# Side-chain swaps in a minibinder against a Clostridium DUF3785 protein

The binder covered a tyrosine-rich stretch of strands, a neighboring helix and the C-terminal tail of its target, a DUF3785 domain-containing protein from Clostridium. The starting design, a 73-residue minibinder, met this surface mainly through its first helix. All structures and binding outcomes described here were computed, not measured.

Target sequence: MIYKFKFEDKEYTLEEENLEYFANDENEELQEFDTEKVLELLSNSNEAEFQNAYYESCCSNCRAGKEEKKKVFDFLEFYFYAYGKNNKFITSSIDNQYDKKSFTRLNREGIVDKSYLVTVIVCKNCGMYSIEVEEFEL

Starting binder: GEARRMPNLEGLDEAESREQLAIAGMDIVRRMESNPKYRSRERIEIVQEIARRLGPDAPPQIEEFLRELARAQ

Folding the sequences together gives this model.
Amino acid sequence: MIYKFKFEDKEYTLEEENLEYFANDENEELQEFDTEKVLELLSNSNEAEFQNAYYESCCSNCRAGKEEKKKVFDFLEFYFYAYGKNNKFITSSIDNQYDKKSFTRLNREGIVDKSYLVTVIVCKNCGMYSIEVEEFEL
Amino acid sequence: GEARRMPNLEGLDEAESREQLAIAGMDIVRRMESNPKYRSRERIEIVQEIARRLGPDAPPQIEEFLRELARAQ
Repeated sequence: MIYKFKFEDKEYTLEEENLEYFANDENEELQEFDTEKVLELLSNSNEAEFQNAYYESCCSNCRAGKEEKKKVFDFLEFYFYAYGKNNKFITSSIDNQYDKKSFTRLNREGIVDKSYLVTVIVCKNCGMYSIEVEEFEL
Repeated sequence: GEARRMPNLEGLDEAESREQLAIAGMDIVRRMESNPKYRSRERIEIVQEIARRLGPDAPPQIEEFLRELARAQ
């Protein structure tokens, strides 16, 4: 699965080959939710809007800005919510499958029981990206 | 978009209101954490009010942000 987007007239390509890491929640791991699923969700959505993010550690792949002794390093960030049932992925906040119902509505209907914050982080220089999944109570 | 204000909770029940507060609070926290130019007294006060309204149910990520902010002062 390949996902492409543009930010400030530059194109970024997210695919398995330039993934740095996928970090699932340590305690409440979301099953059936991997890099391929994330790229599929992003590709099928028109809601992904990456924004500038400035971190205090450089990209581990290219280390851009390290030799210049920068204090902050340039990334792109997008986040969304994934919803699970019994620790298995069901839907997300960027998925159209459930008529865009909120977590609260889906929970009341017994469709989901847990929500996760999913963060996609992209290096602006080399395009290596990472995915972090963390339980986030809604 | 830039989330710099309290969400509109009109017409929502308590659980729906809690969800909107948690989403709005986390959005403001994430933007301030990832972009120093977004850090402002107004935005910090909004996050503090959101945490106050959520009470013990405030997401740990929001509470940790506020603790770190207090430590830096």

Each candidate introduced swaps into the incumbent, the best binder so far, and was compared with it.

## S34T and R43N

Binder S34, in helix 1, rested against target A53 and shared a backbone hydrogen bond with target Y54. R43, in helix 2, made no lasting contact. The candidate ranked higher and became the incumbent. T34 kept both interactions and also reached target Y55, while binder R30 gained packing against target E77. Threonine's extra methyl group plausibly improved the fit, although N43, still away from the target, may have contributed.

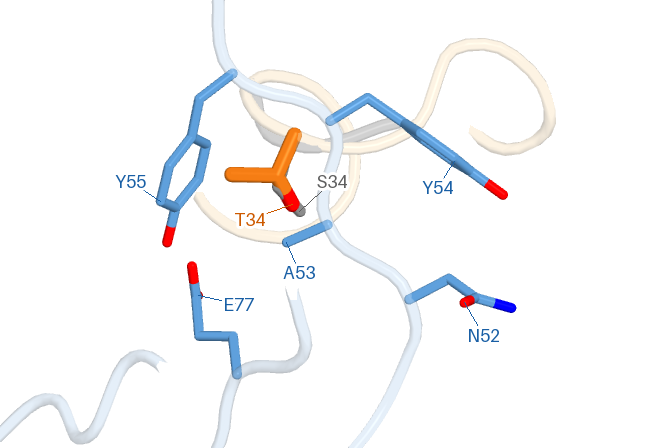
S34T near target A53, Y54 and Y55, with the old side chain gray, the new one orange and target residues blue. Here and below, any dashes link polar atoms that lie close in one sampled model; only those that persist from model to model count as bonds in the text.

## A22I and T34S

Binder A22, in helix 1, lay against target F136, and T34 against target A53 and Y55. Predicted affinity fell sharply, and no reliable pose emerged. Isoleucine branches close to the backbone and may have fitted poorly here, while serine gave up the added methyl group.

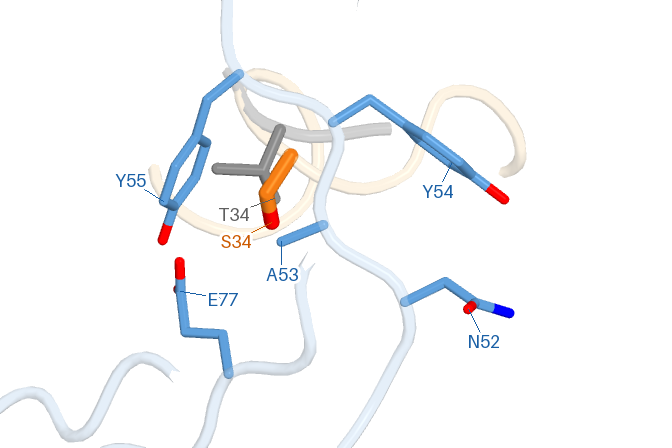
T34S, overlaid on the incumbent's pose, near target A53, Y54 and Y55.

## E19K and P36Q

Binder E19, in helix 1, hydrogen-bonded to target T104 and the backbone of target F103 and T104, and packed against target F103 and L138. The loop residue P36 grazed target Y54. This candidate ranked far lower and could not be placed confidently. Lysine cannot accept hydrogen bonds from backbone amides as glutamate can, a likely but unisolated cause.

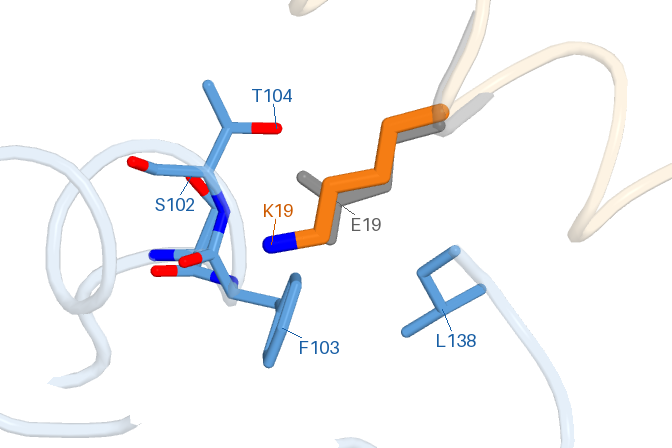
E19K, overlaid on the incumbent's pose, near target F103, T104 and L138.

## A15V and E19T

Binder A15, in helix 1, lightly touched target T104 and R108, while E19 bonded to target F103 and T104. The modelled interaction became much weaker, with no dependable pose. Threonine is uncharged and probably too short to reproduce glutamate's bonds, though valine may also have interfered.

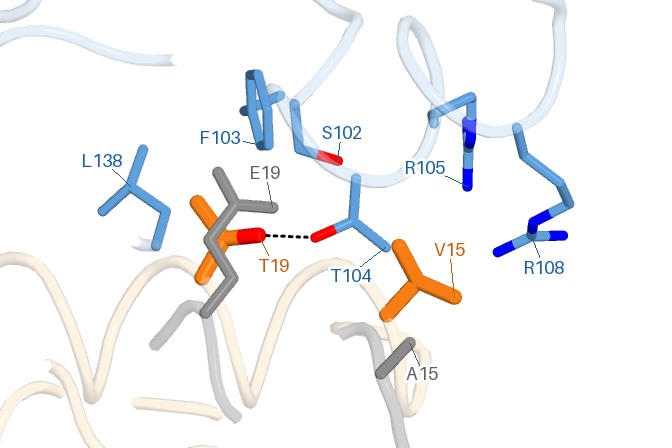
E19T and A15V near target F103, T104 and R108.

## E16Q and Y38H

Binder E16, in helix 1, leaned on target T104, and the loop residue Y38 hydrogen-bonded to target Q51. The pair was expected to hurt badly, and the binder's placement became uncertain. Glutamine removed a negative charge near target R105 and R108, and histidine may not have reached target Q51.

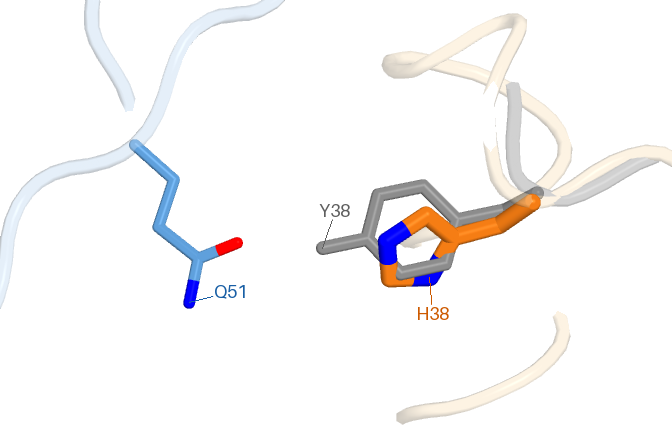
Y38H, overlaid on the incumbent's pose, near target Q51.

## D13W and P36I

Binder D13, in a loop, formed a salt bridge with target R108, whereas P36 only brushed target Y54. Predicted affinity dropped steeply, leaving no trustworthy pose. Tryptophan cannot form that salt bridge, and replacing proline may have loosened its loop.

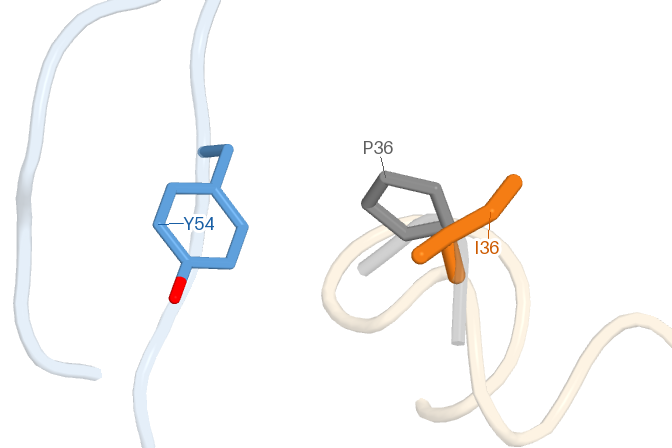
P36I, overlaid on the incumbent's pose, near target Y54.

## E33Q and V47L

Binder E33, in helix 1, made marginal contact with target Y54, and V47, in helix 2, had no steady contact. The modelled interaction grew stronger, and this candidate became the incumbent. Neither new residue added a contact, and binder R30 lost its packing against target E77. The contacts did not explain the gain; an effect on the binder's own fold was possible.

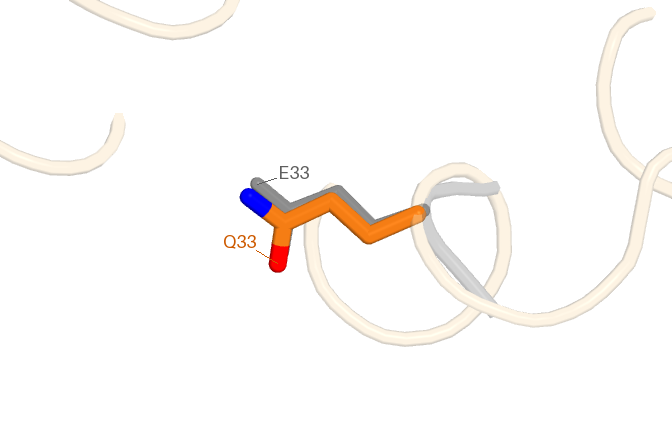
E33Q, with no target residue close enough to be drawn.

## E16A and R18E

In the incumbent, E16 touched target T104 and formed a salt bridge with target R105. Binder R18, also in helix 1, hydrogen-bonded to the backbone of target E137. The candidate ranked much lower and lacked a credible pose. Alanine cannot pair with arginine, and E18 may have been repelled by the target's acidic tail.

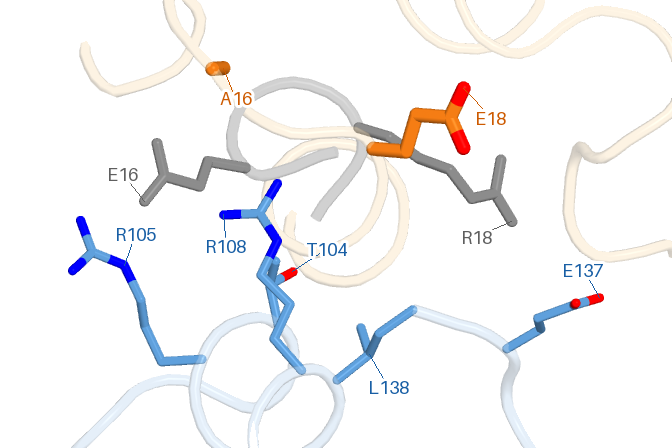
E16A and R18E, overlaid on the incumbent's pose, near target T104, R105 and E137.

## A22L and Y38F

Binder A22 sat against target F136, and Y38 now only skimmed target Q51. Predicted affinity was essentially unchanged, so the incumbent stayed. L22 touched target F136 and L138, F38 still skimmed target Q51, and binder R31 gained target Y79. However, binder I23 lost target L138, M26 lost target L117, and Q61 lost its hydrogen bond to target E134. Leucine apparently fitted, but the gains and losses may have cancelled.

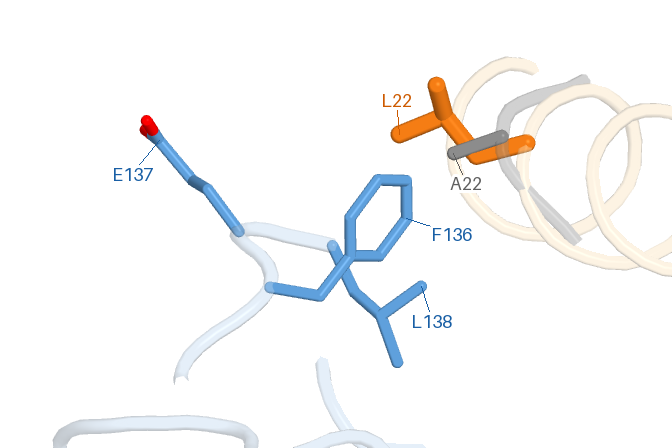
A22L near target F136, E137 and L138.

## D13Q and R18K

Binder D13 paired with target R108, and R18 bonded to the backbone of target E137. The modelled interaction weakened greatly, and no convincing pose remained. Glutamine lacks aspartate's charge, while lysine keeps arginine's charge but not its reach or bonding geometry. Either difference could have mattered.

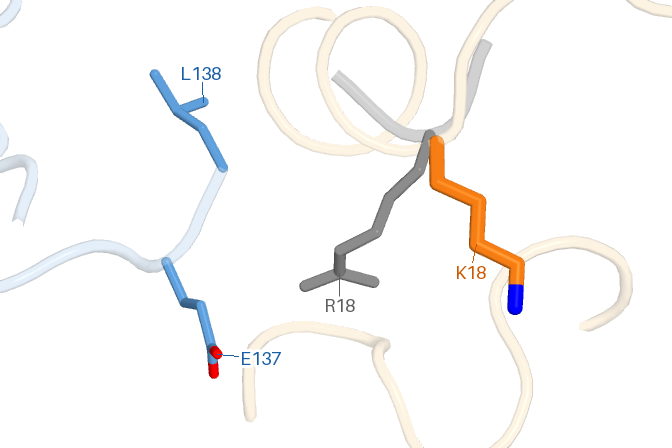
R18K, overlaid on the incumbent's pose, near target E137 and L138.

## E16V and D27E

Binder E16 contacted target T104 and R105. D27, in helix 1, both hydrogen-bonded to and packed against target Y79. These swaps were expected to hurt severely and gave no reliable placement. Valine removed the charge facing target R105, and the longer glutamate may have overshot target Y79.

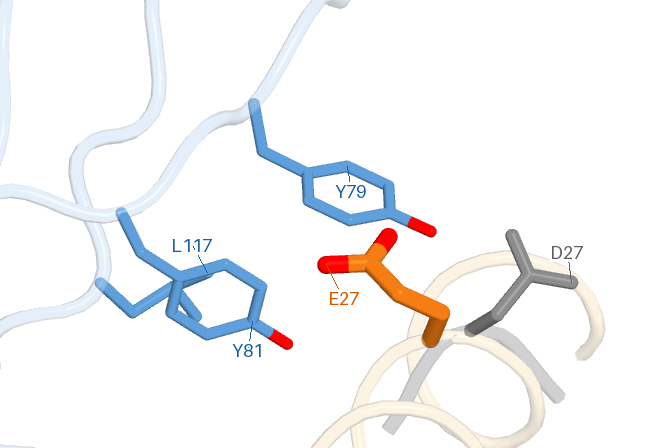
D27E, overlaid on the incumbent's pose, near target Y79, Y81 and L117.

## I23V and Q61M

Binder I23, in helix 1, packed against target Y81 and L138. Q61, in helix 3, hydrogen-bonded to target E134 and the backbone of target E135, and touched target F136. Predicted affinity fell. V23 retained only target Y81, and M61 only target F136. Binder A22 also lost target F136, although R31 gained target Y79. Reduced packing and missing hydrogen bonds probably shared the cost.

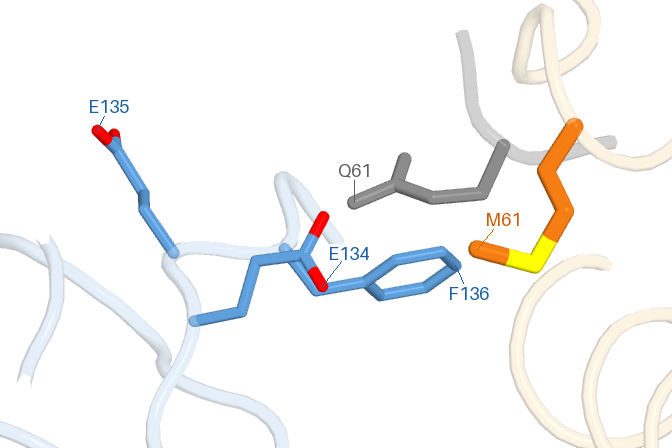
Q61M near target E134, E135 and F136.

## N35Y and P36V

The binder loop residue N35 rested on target Y54, which P36 just grazed. The candidate ranked lower. Y35 still lay against target Y54 but found no new partner, and V36 made no lasting contact. These small contact changes explained little, though losing proline may have altered the loop.

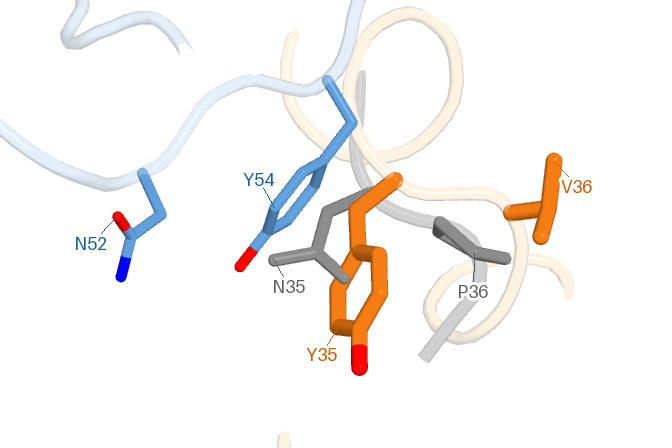
N35Y and P36V near target N52 and Y54.

## E19F and I23D

Binder E19 bonded to target F103 and T104, and I23 lay against target Y81 and L138. The modelled interaction was far weaker, with the pose unresolved. The likely cause was mismatched chemistry: a nonpolar ring at a hydrogen-bonding site and a charge on a hydrophobic patch.

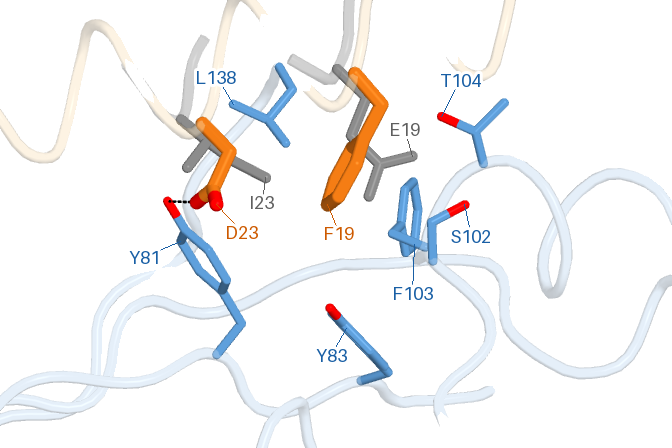
E19F and I23D near target Y81, F103, T104 and L138.

## E19Y and Q61I

Binder E19 hydrogen-bonded to target F103 and T104, and Q61 to target E134 and E135. Predicted affinity declined heavily, and no pose was dependable. Tyrosine's bulky ring probably could not stand in for a carboxylate, and isoleucine's side chain cannot form hydrogen bonds.

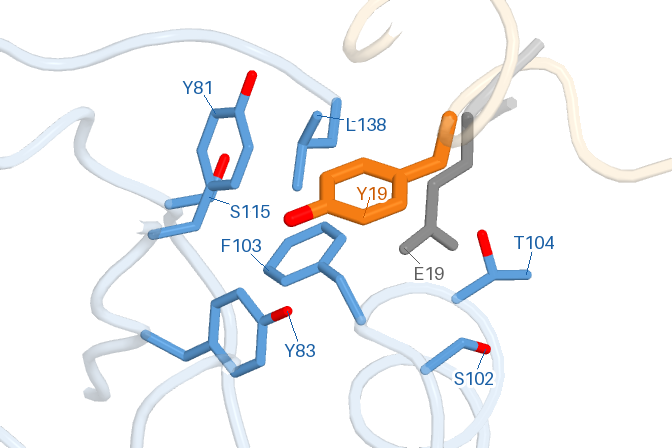
E19Y, overlaid on the incumbent's pose, near target F103, T104 and L138.

## E16S and R18H

Binder E16 formed a salt bridge with target R105, and R18 reached the backbone of target E137. The candidate ranked far below the incumbent, without a secure pose. Both replacements are shorter and largely uncharged, so they probably missed those partners.

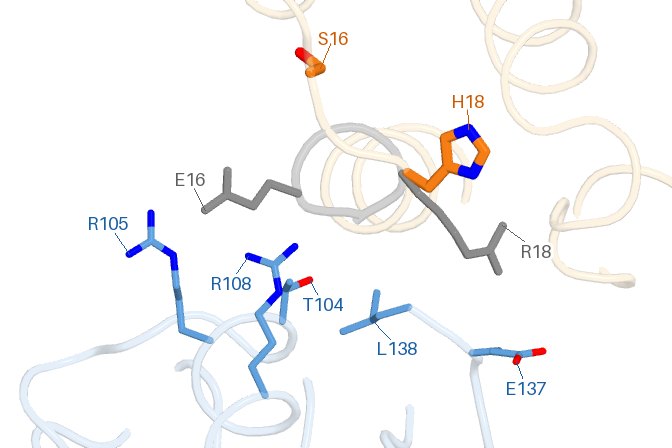
E16S and R18H, overlaid on the incumbent's pose, near target T104, R105 and E137.

## Final design and target preferences

The best design carried S34T, R43N, E33Q and V47L. It ranked far higher than the start, and its interface was predicted with confidence.

Final binder: GEARRMPNLEGLDEAESREQLAIAGMDIVRRMQTNPKYRSRENIEILQEIARRLGPDAPPQIEEFLRELARAQ

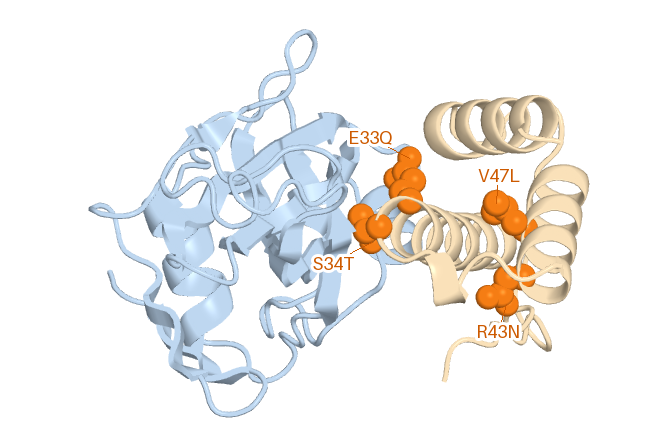
The final complex, with the target pale blue, the binder pale orange and side chains differing from the start as orange spheres.

Because swaps came in pairs, preferences at individual positions remained inferences. The predictions favored acidic binder residues at the target's helix: D13 facing target R108, E16 facing target R105, and E19 bonding to target F103 and T104. They also favored binder R18 and Q61 as hydrogen-bonding partners for the target's tail.

In the center, the favored binder residues were hydrophobic: alanine or leucine at 22, I23 and M26, together covering target Y81, L117, F136 and L138, with binder P59 also on target F136. Along the strands, the best design placed D27 at target Y79, R30 at target E77, T34 at target A53 to Y55, and N35 at target Y54.

The predictions argued most strongly against replacing binder D13, E16, R18 or E19, since every candidate that did so ranked far lower. Shrinking or charging I23, putting a nonpolar residue at 61 and replacing P36 also appeared only in lower-ranked candidates.